Fitting a minibinder to an asparagus FCP1 homology domain

This site mixes acidic loops with aromatic and aliphatic side chains. A binder has to cover the greasy parts without stranding nearby carboxylates, which pay a price for losing their water. The target is an FCP1 homology domain-containing protein from Asparagus officinalis, and the binder has 77 residues. Every structure and binding outcome here comes from calculation, and none from experiment.

Target sequence: MTLFLDLDETLVHSKTDPAPINYDFVVFPRIDGQIVPFYVLKRPGVDQFLKMAATKFEIVVFTAGLEEYASRVLDLLDPKGEVIAHRLYRDSCRQIGGKYVKDLSDLGRDLGRVAIVDDNPMSFSLQPENAVRVKPFVSDPEDEELKRVMEFLDVAVKFEDVRDAVKFFVGGVVGEPVG

Starting binder: SIFRDLSRSQRRRAFRLLRRYENGEADESEIIDFFSYLMRLVFDFSEDSFDAEEFFGTPTGRRAFEAQLSALRRLRR

Co-folded model of the target and the binder:
């Protein structure tokens, strides 16, 4: 099974200058010839979540952000390159009506065997039945969304079609799968 | 570049805004609002990720503004 993960407001939250009070690390992408610092705050539990999710799922980060920014963030989230199997950036998105959409049908994976975790419903608008929407992460140190997503992953491995697991989980019933 | 993926309508809006700015018919805050929108789009940021007035008030932000303005002028050619 393959798990697609959004980056910004799903795994991390980034701010630029002036430096925020709280952040975990800084990256220095070049934007239009200028280096602009981005101060990155990790969502609570992200390191353990990535480690645990990778034991059960092929992890693919799928972001509408530019590679110049996102690759630097991912290098620090996965410094050994052992957790994230693939990285998809803005150039992998479809542009529909001025929005960037993450079309899962073009990625060489069976739609019954993929899930996407994203805070933005427009990102998964072509396959909403594959999506677990999360609250956008900004700074809440008590955020538990990744724990909730891990509960979904533990259930999803029991389903033949992941879309049934999504339907079950999004339907608000947490427990053993029927199928 | 923050301008890499402009739609036709966004491109027309950008050049119209640049012309108004150059003629004194628009102020810097309108340019900043447009550049801020593009920065959020390029980095997939929410409105909470980026405070335009704070950023463009820093030395980094002033350099970025001038670089982005120069890039927009080059794109018009």
């Amino acid at each position: 099974m393959t798990l697609f993960l959004d980056l910004d407001e799903t795994l991390v939250h980034s701010k630029t200058d002036p430096a925020p009070i709280n952040y975990d690390f800084v990256v220095f992408p070049r934007i239009d010839g200028q280096i602009v610092p981005f101060y990155v705050l990790k969502r609570p539990g992200v390191d353990q979540f990535l480690k645990m999710a990778a034991t059960k799922f092929e992890i693919v980060v799928f972001t509408a952000g530019l590679e110049e920014y996102a690759s630097r963030v991912l290098d620090l989230l996965d410094p050994k390159g052992e957790v994230i199997a693939h990285r998809l950036y803005r150039d992998s998105c479809r542009q529909i009506g001025g929005k960037y959409v993450k079309d899962l049908s073009d990625l060489g994976r069976d739609l019954g065997r993929v899930a996407i975790v994203d805070d933005n419903p427009m990102s998964f608008s072509l396959q909403p039945e594959n999506a677990v929407r999360v609250k956008p992460f900004v700074s809440d140190p008590e955020d538990e969304e990744l724990k909730r997503v891990m509960e979904f992953l533990d259930v999803a491995v029991k389903f033949e079609d992941v879309r049934d697991a999504v339907k079950f989980f999004v339907g608000g019933v947490v427990g053993e799968p029927v199928g | 570049s923050i301008f890499r993926d402009l739609s036709r309508s966004q491109r027309r809006r950008a050049f119209r805004l640049l012309r108004r700015y150059e003629n004194g018919e628009a102020d810097e805050s309108e340019i900043i609002d447009f550049f801020s929108y593009l920065m959020r789009l390029v980095f997939d940021f929410s409105e909470d990720s980026f405070d335009a007035e704070e950023f463009f008030g820093t030395p980094t932000g002033r350099r970025a503004f001038e670089a982005q303005l120069s890039a927009l002028r080059r794109l018009r050619r």

Each variant is built on the running best and compared with it. All changes are in the binder, and target residues are labelled as such.

Q: Ile2 makes a backbone hydrogen bond to target Asp32, and Phe43 rests against target Ile31, Phe38 and Tyr69. What does p.Ile2His/p.Phe43Tyr do?

A: Predicted affinity falls sharply, and the binder has no reliable placement. A hydroxyl may be hard to accommodate among the hydrophobic neighbors of position 43, though His2 could also be responsible.

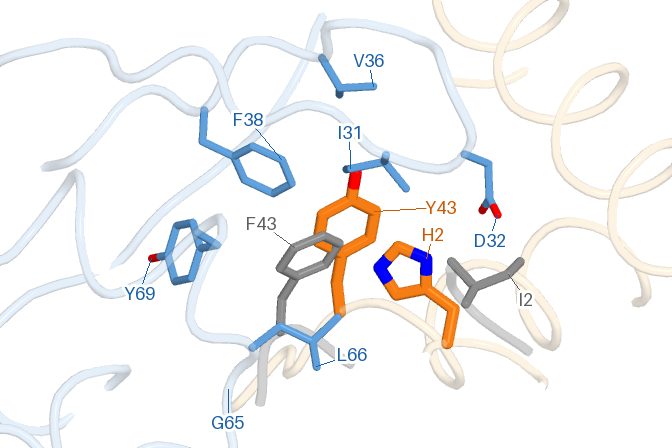
The p.Ile2His/p.Phe43Tyr variant overlaid on the earlier pose near target Ile31, Asp32, Phe38 and Tyr69, with old side chains gray, new ones orange and target residues blue. Here and below, any dashes link polar atoms that lie close in one sampled model; the text follows the consensus of the predictions, so the two can differ.

Q: Asp44 touches target Ala64 and lies near the like charge of target Asp6, while Phe50 leans on target Thr16. How does p.Asp44Asn/p.Phe50Met fare?

A: It is strongly disfavored by the calculation, with no trustworthy pose. Any relief of repulsion may be outweighed by losing the Phe50 ring, or Asp44 may help shape its loop.

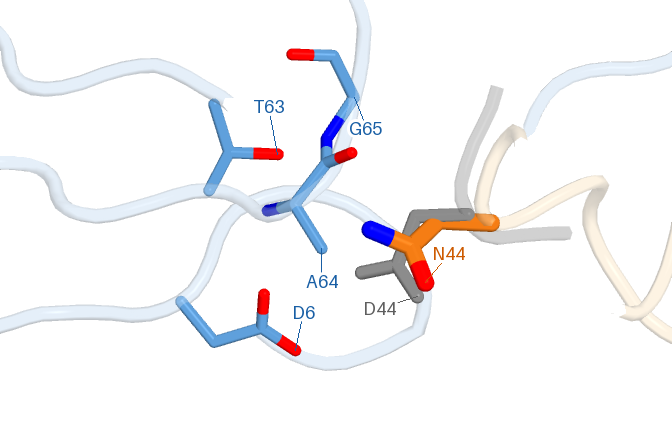
The p.Asp44Asn change overlaid on the earlier pose, beside target Asp6 and Ala64.

Q: Phe45 lies against target Asp8, Ser14, Phe38 and Tyr69, sharing those aromatic partners with Phe43. What follows from p.Phe43Leu/p.Phe45Gly?

A: The pair is predicted to destabilize the complex severely, leaving the binding mode uncertain. Removing both rings probably gives up much buried surface, and glycine may loosen the loop.

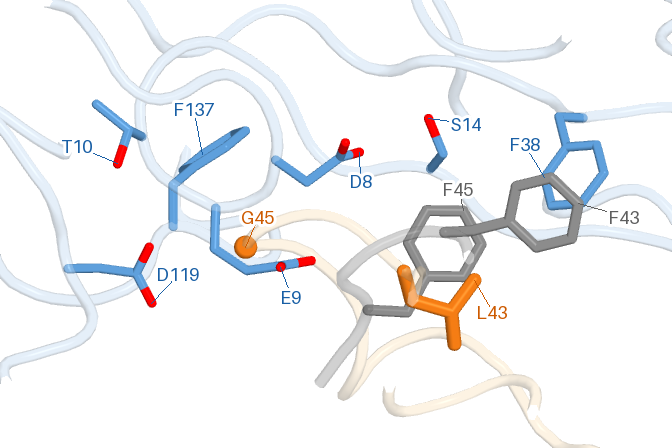
The p.Phe43Leu/p.Phe45Gly variant overlaid on the earlier pose, near target Asp8, Ser14 and Phe38.

Q: Ser49 hydrogen-bonds to target Glu9. Thr60, in helix 4, hydrogen-bonds to target Asp17 and touches target Val36. What about p.Ser49Thr/p.Thr60Ser?

A: Predicted affinity rises, and this becomes the running best. Thr49 pairs backbone to backbone with target Thr16, while Ser60 keeps the Asp17 bond and touches target Pro37. Arg74 gains a salt bridge to target Asp32 as Ser1 and Ile2 lose their bonds to it. The branched threonine may steady its loop, but the two changes cannot be separated.

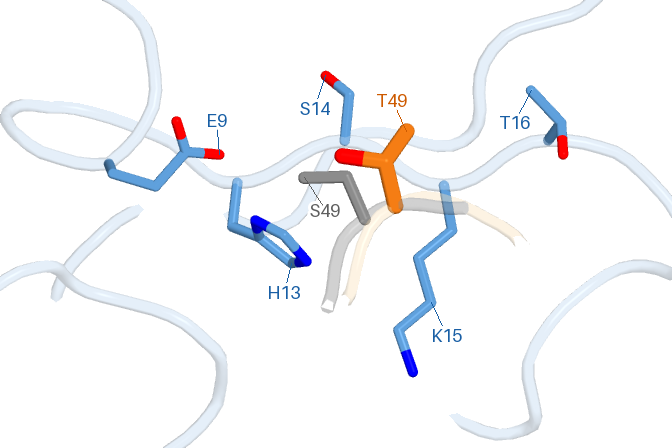
The p.Ser49Thr change, with target Glu9, Ser14 and Thr16.

Q: In the binder's helix 4, Pro59 has no lasting contact, Ala64 touches target Val36, and Ala67 touches target Gln34. How does p.Pro59Asp/p.Ala64Phe/p.Ala67Ser compare?

A: The calculation favors it, and all three changes carry forward. Phe64 spreads across target Ile31, Gln34 and Val36, Ser67 only grazes the target, and Asp59 makes no steady contact. The ring plausibly covers surface that alanine cannot reach, although it is not tested alone.

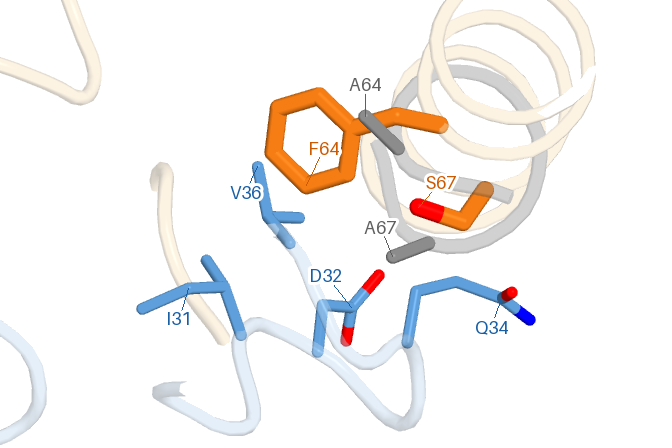
The p.Ala64Phe/p.Ala67Ser changes, with target Ile31, Asp32, Gln34 and Val36.

Q: Val42, in helix 2, bonds through its backbone to target Arg90, and Glu53, in helix 3, has no steady partner on the target. What comes of p.Val42Leu/p.Glu53Ser?

A: Predicted affinity decreases. Leu42 keeps the Arg90 bond, Phe43 gains contact with target Tyr69, and Phe55 with target Val36, so the contacts do not explain the drop. Serine may support helix 3 less well than glutamate.

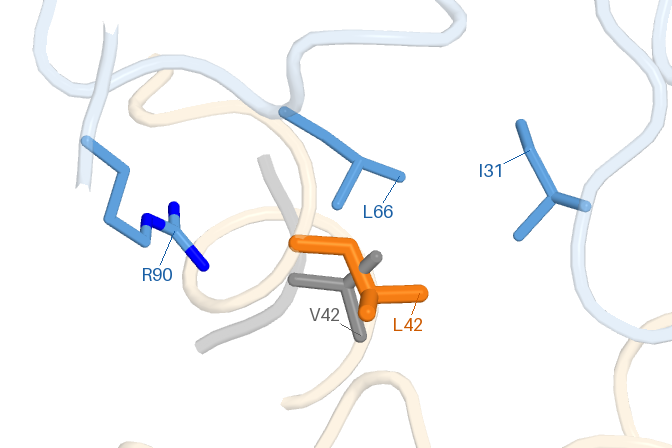
The p.Val42Leu change, with target Ile31, Leu66 and Arg90.

Q: With Val42 still bonded to target Arg90, and Gln68 in helix 4 now lacking a steady contact, what does p.Val42Leu/p.Gln68Leu do?

A: It is predicted to stabilize the complex and becomes the running best. Leu42 adds a backbone-to-backbone bond with target Leu66. Ile2 reaches target Ile31, Phe43 meets target Tyr69, and the Ser46 backbone bonds to target Glu9. Leu68 has no steady target contact and may act within the binder. Since Leu42 appears in both a gain and a loss, the accompanying change seems to matter.

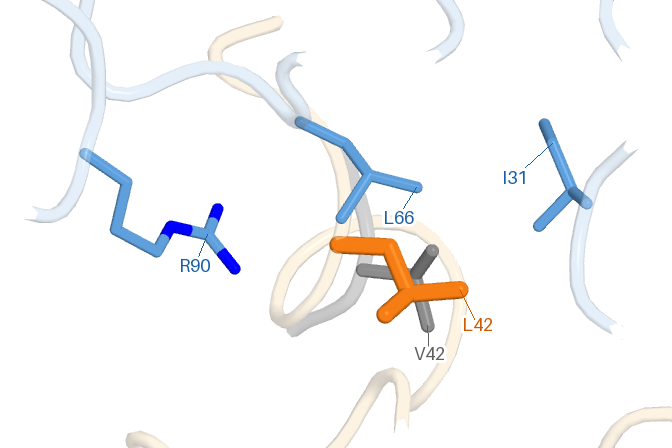
The p.Val42Leu change in this variant, beside target Ile31, Leu66 and Arg90.

Q: Gln10 bonds to the backbone of target Gly98, Phe64 covers target Ile31, Gln34 and Val36, and Ser67 now hydrogen-bonds to target Asp32. How does p.Gln10Arg/p.Phe64Ile/p.Ser67Tyr fare?

A: Predicted affinity falls steeply, and no dependable pose emerges. Isoleucine offers less covering surface, and tyrosine may be too long to replace serine beside Asp32. Arg10 could also contribute.

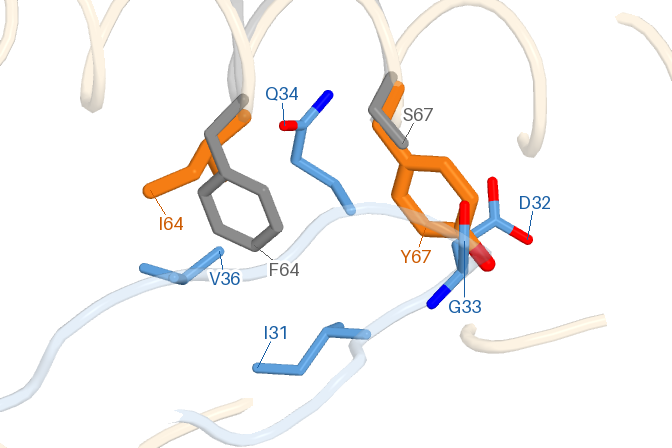
The p.Phe64Ile/p.Ser67Tyr changes overlaid on the earlier pose, near target Ile31, Asp32, Gln34 and Val36.

Q: Leu42 bonds through its backbone to target Leu66 and Arg90, and Asp44 sits by target Asp6 and Ala64. What is the effect of p.Leu42Ala/p.Asp44Thr?

A: The calculation strongly disfavors it. Thr44 touches target Ala64 and Tyr100, but position 42 loses its Leu66 bond, and Leu41 its bond to target Arg90. The segment may sit differently with these side chains. Once again, a variant that removes the Asp44 charge brings no predicted gain.

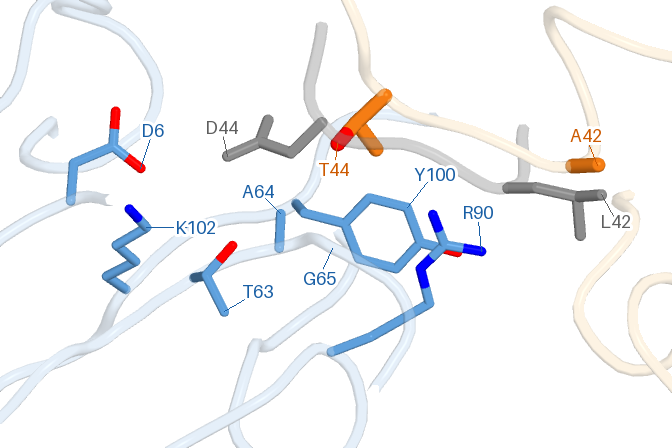
The p.Leu42Ala/p.Asp44Thr changes, with target Asp6, Ala64, Arg90 and Tyr100.

Q: Leu42 has those same backbone bonds, and Thr58 rests on target Asp17 and Pro18. Where does p.Leu42Phe/p.Thr58Ser lead?

A: To a large decrease in predicted affinity. Phe42 keeps both bonds and leans on target Leu66, but Ser58 loses Pro18, and Ser46 loses its hold on target Glu9 and Asp119. The bulky ring may shift the following loop, or the missing threonine methyl may matter.

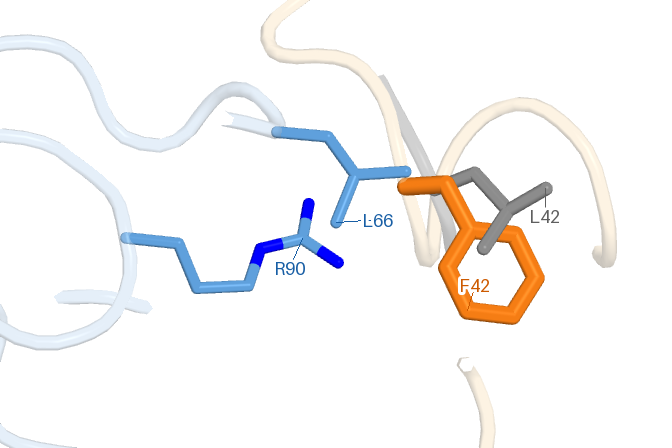
The p.Leu42Phe change, with target Leu66 and Arg90.

Q: Phe55 lies on target Thr16 and Asp17, beside Thr58 on target Asp17 and Pro18. What happens with p.Phe55Ser/p.Thr58Tyr?

A: This is predicted to destabilize the complex. Ser55 bonds to the Asp17 backbone but leaves Thr16, Tyr58 touches only Pro18, and Ser67 loses its bonds to target Asp32. The new polar contact apparently does not repay the lost packing and bonds.

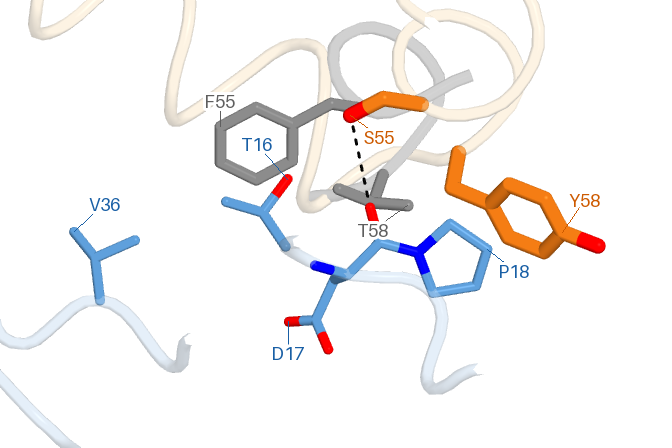
The p.Phe55Ser/p.Thr58Tyr changes, with target Thr16, Asp17 and Pro18.

Q: Gln10, in helix 1, bonds to the backbone of target Gly98, and the Leu41 backbone bonds to target Arg90. How does p.Gln10Thr/p.Leu41Lys compare?

A: Predicted affinity is essentially unchanged, and the running best stays. Thr10 only brushes Gly98, while Lys41 keeps the Arg90 bond, which uses no side-chain atoms from position 41. New contacts from Asp5, Leu6 and Ser7 to target Arg90, Tyr100 and Gln95, respectively, may offset the lost bond.

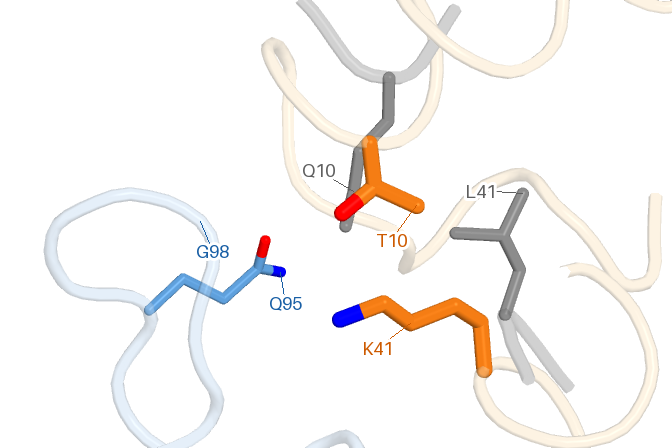
The p.Gln10Thr/p.Leu41Lys variant, with target Gln95 and Gly98.

Q: Leu42 bonds to target Leu66 and Arg90, Phe45 sits among target Asp8, Ser14, Phe38 and Tyr69, and Phe64 covers target Ile31, Gln34 and Val36. What of p.Leu42Gly/p.Phe45Tyr/p.Phe64Ile?

A: It is heavily disfavored by the calculation, and its placement is unresolved. Flexibility at 42, an extra hydroxyl at 45 and reduced coverage at 64 are all plausible causes.

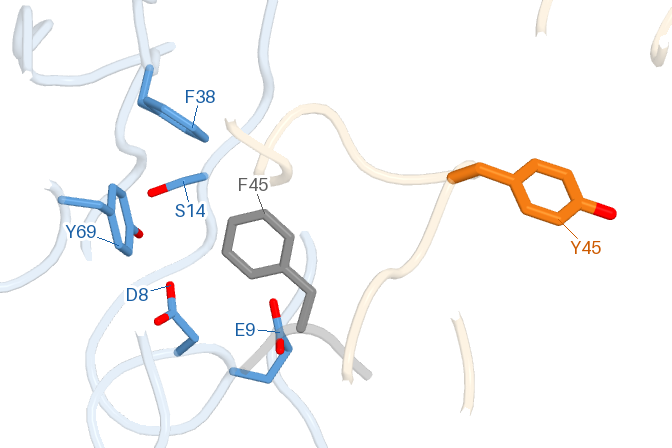
The p.Phe45Tyr change overlaid on the earlier pose, among target Asp8, Ser14, Phe38 and Tyr69.

Q: The Asp5 backbone bonds to target Gln95, and Arg74 forms a salt bridge with target Asp32. What does p.Asp5Val/p.Arg74Phe do?

A: Predicted affinity drops a long way, with no credible pose. Phenylalanine cannot replace the salt bridge, and valine removes a charge that paired with target Arg90 in the starting design. Either loss could matter.

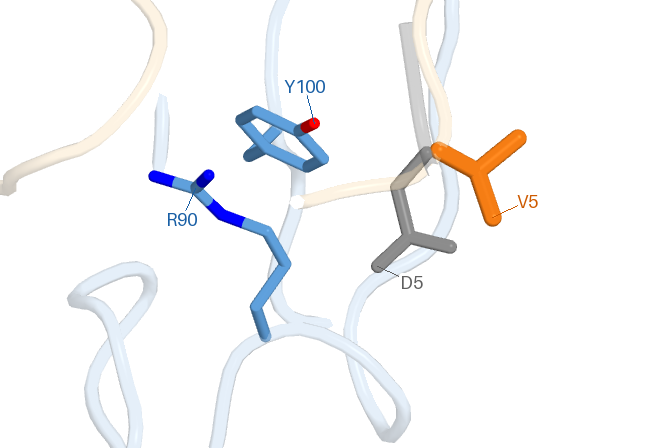
The p.Asp5Val change overlaid on the earlier pose, near target Arg90 and Tyr100.

Q: Phe43 contacts target Ile31, Phe38, Leu66 and Tyr69, Phe45 shares that aromatic patch, and Phe50 touches target Thr16. How does p.Phe43His/p.Phe45Tyr/p.Phe50Leu fare?

A: The variant is predicted to destabilize the complex greatly, and no pose is convincing. Rings remain at 43 and 45, so aromaticity alone may be insufficient once polar atoms enter, though Leu50 clouds that reading.

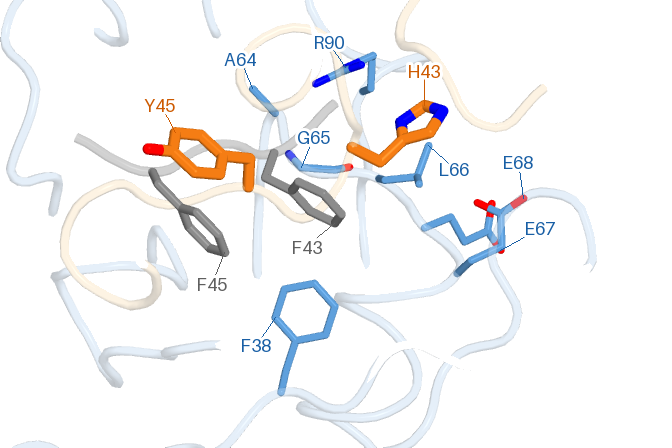
The p.Phe43His/p.Phe45Tyr changes overlaid on the earlier pose, near target Phe38, Leu66 and Arg90.

Q: Leu42 bonds to target Leu66 and Arg90, while Ser46 hydrogen-bonds to target Glu9 and Asp119. What follows from p.Leu42Val/p.Ser46Asp?

A: Predicted affinity falls. Asp46 loses those bonds and puts a negative charge beside both carboxylates, where repulsion is likely. Val42 touches Leu66 without bonding to it, and Phe43 loses target Tyr69, so the return to valine may also cost something.

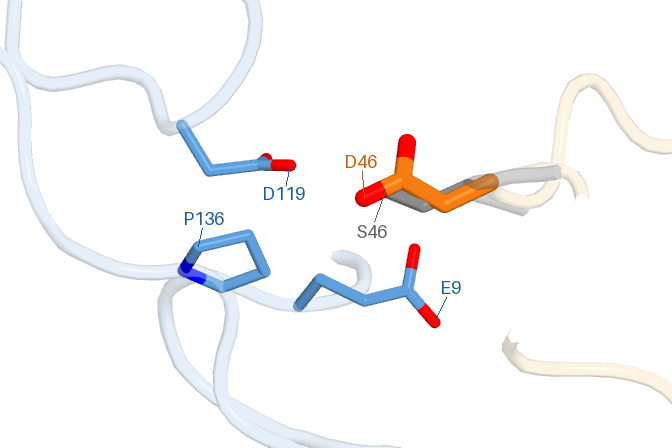
The p.Ser46Asp change, with target Glu9 and Asp119.

Q: Phe45 is set against target Asp8, Ser14, Phe38 and Tyr69, and Phe50 against target Thr16. What is the result of p.Phe45Asn/p.Phe50Lys?

A: The calculation disfavors it by a wide margin and cannot place it reliably. Although the neighborhood is acidic, polar and positive side chains seem poor substitutes for these rings.

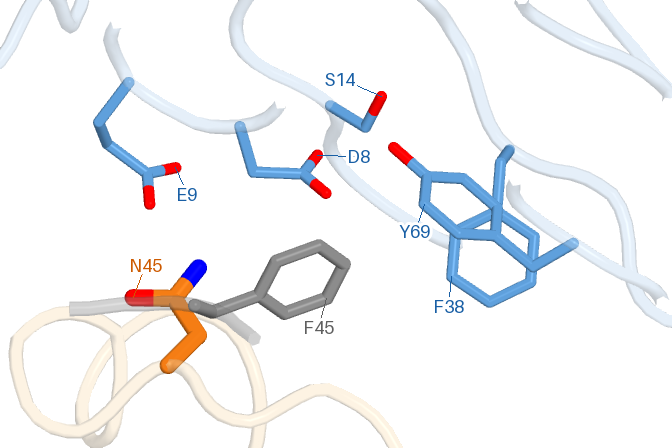
The p.Phe45Asn change overlaid on the earlier pose, among target Asp8, Glu9, Phe38 and Tyr69.

Q: Phe43 nestles against target Ile31, Phe38, Leu66 and Tyr69, and Glu54 touches target Pro18. How does p.Phe43Asn/p.Glu54Met compare?

A: Predicted affinity decreases drastically, and the pose is undetermined. A small amide probably suits this hydrophobic patch poorly. That fits the other replacements of Phe43, though none is made alone.

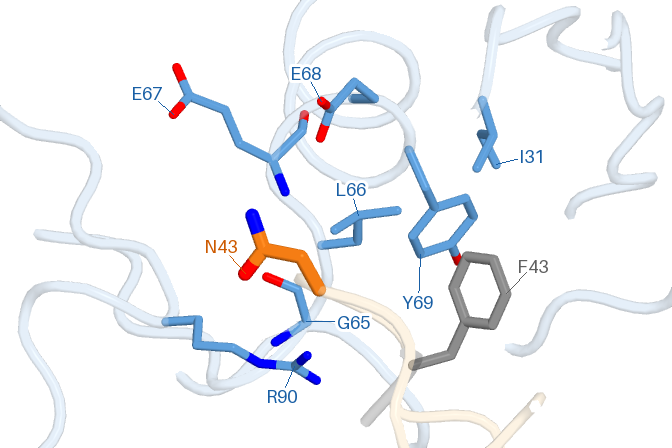
The p.Phe43Asn change overlaid on the earlier pose, near target Ile31, Leu66 and Tyr69.

The best design overall is p.Val42Leu/p.Ser49Thr/p.Pro59Asp/p.Thr60Ser/p.Ala64Phe/p.Ala67Ser/p.Gln68Leu. The calculation favors it strongly over the start and models its interface with confidence.

Final binder: SIFRDLSRSQRRRAFRLLRRYENGEADESEIIDFFSYLMRLLFDFSEDTFDAEEFFGTDSGRRFFESLLSALRRLRR

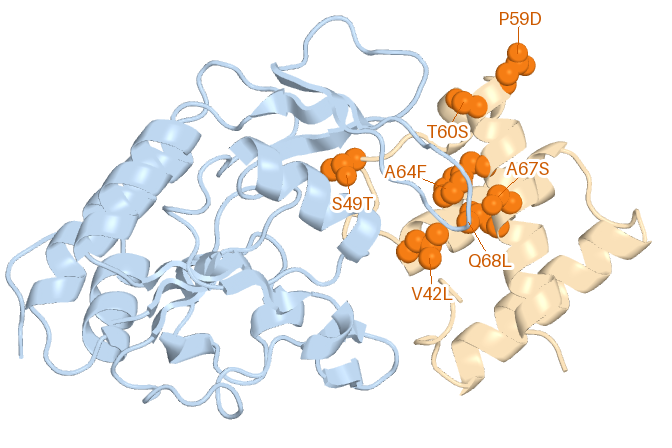
The final complex, with the target pale blue, the binder pale orange and side chains that differ from the start as orange spheres.

Because changes come in groups, the lessons for single positions are inferences. The predictions favor phenylalanine at binder positions 43 and 45, against target Phe38 and Tyr69, with Leu42 beside them bonding through its backbone to target Leu66 and Arg90. They also favor Phe50, Phe55 and Thr58 along target Thr16 to Pro18, and Phe64 over target Ile31 and Val36.

For the acidic residues, the favored partners are small hydroxyls and a positive charge: binder Ser46 at target Glu9 and Asp119, Ser60 at target Asp17, and Ser67 and Arg74 at target Asp32. Binder positions 10 and 41 appear more tolerant. The predictions argue against shrinking the interface rings or making them polar, against alanine, glycine or phenylalanine at 42, and against a negative charge at 46. They give no support to neutralizing binder Asp44, despite its closeness to target Asp6.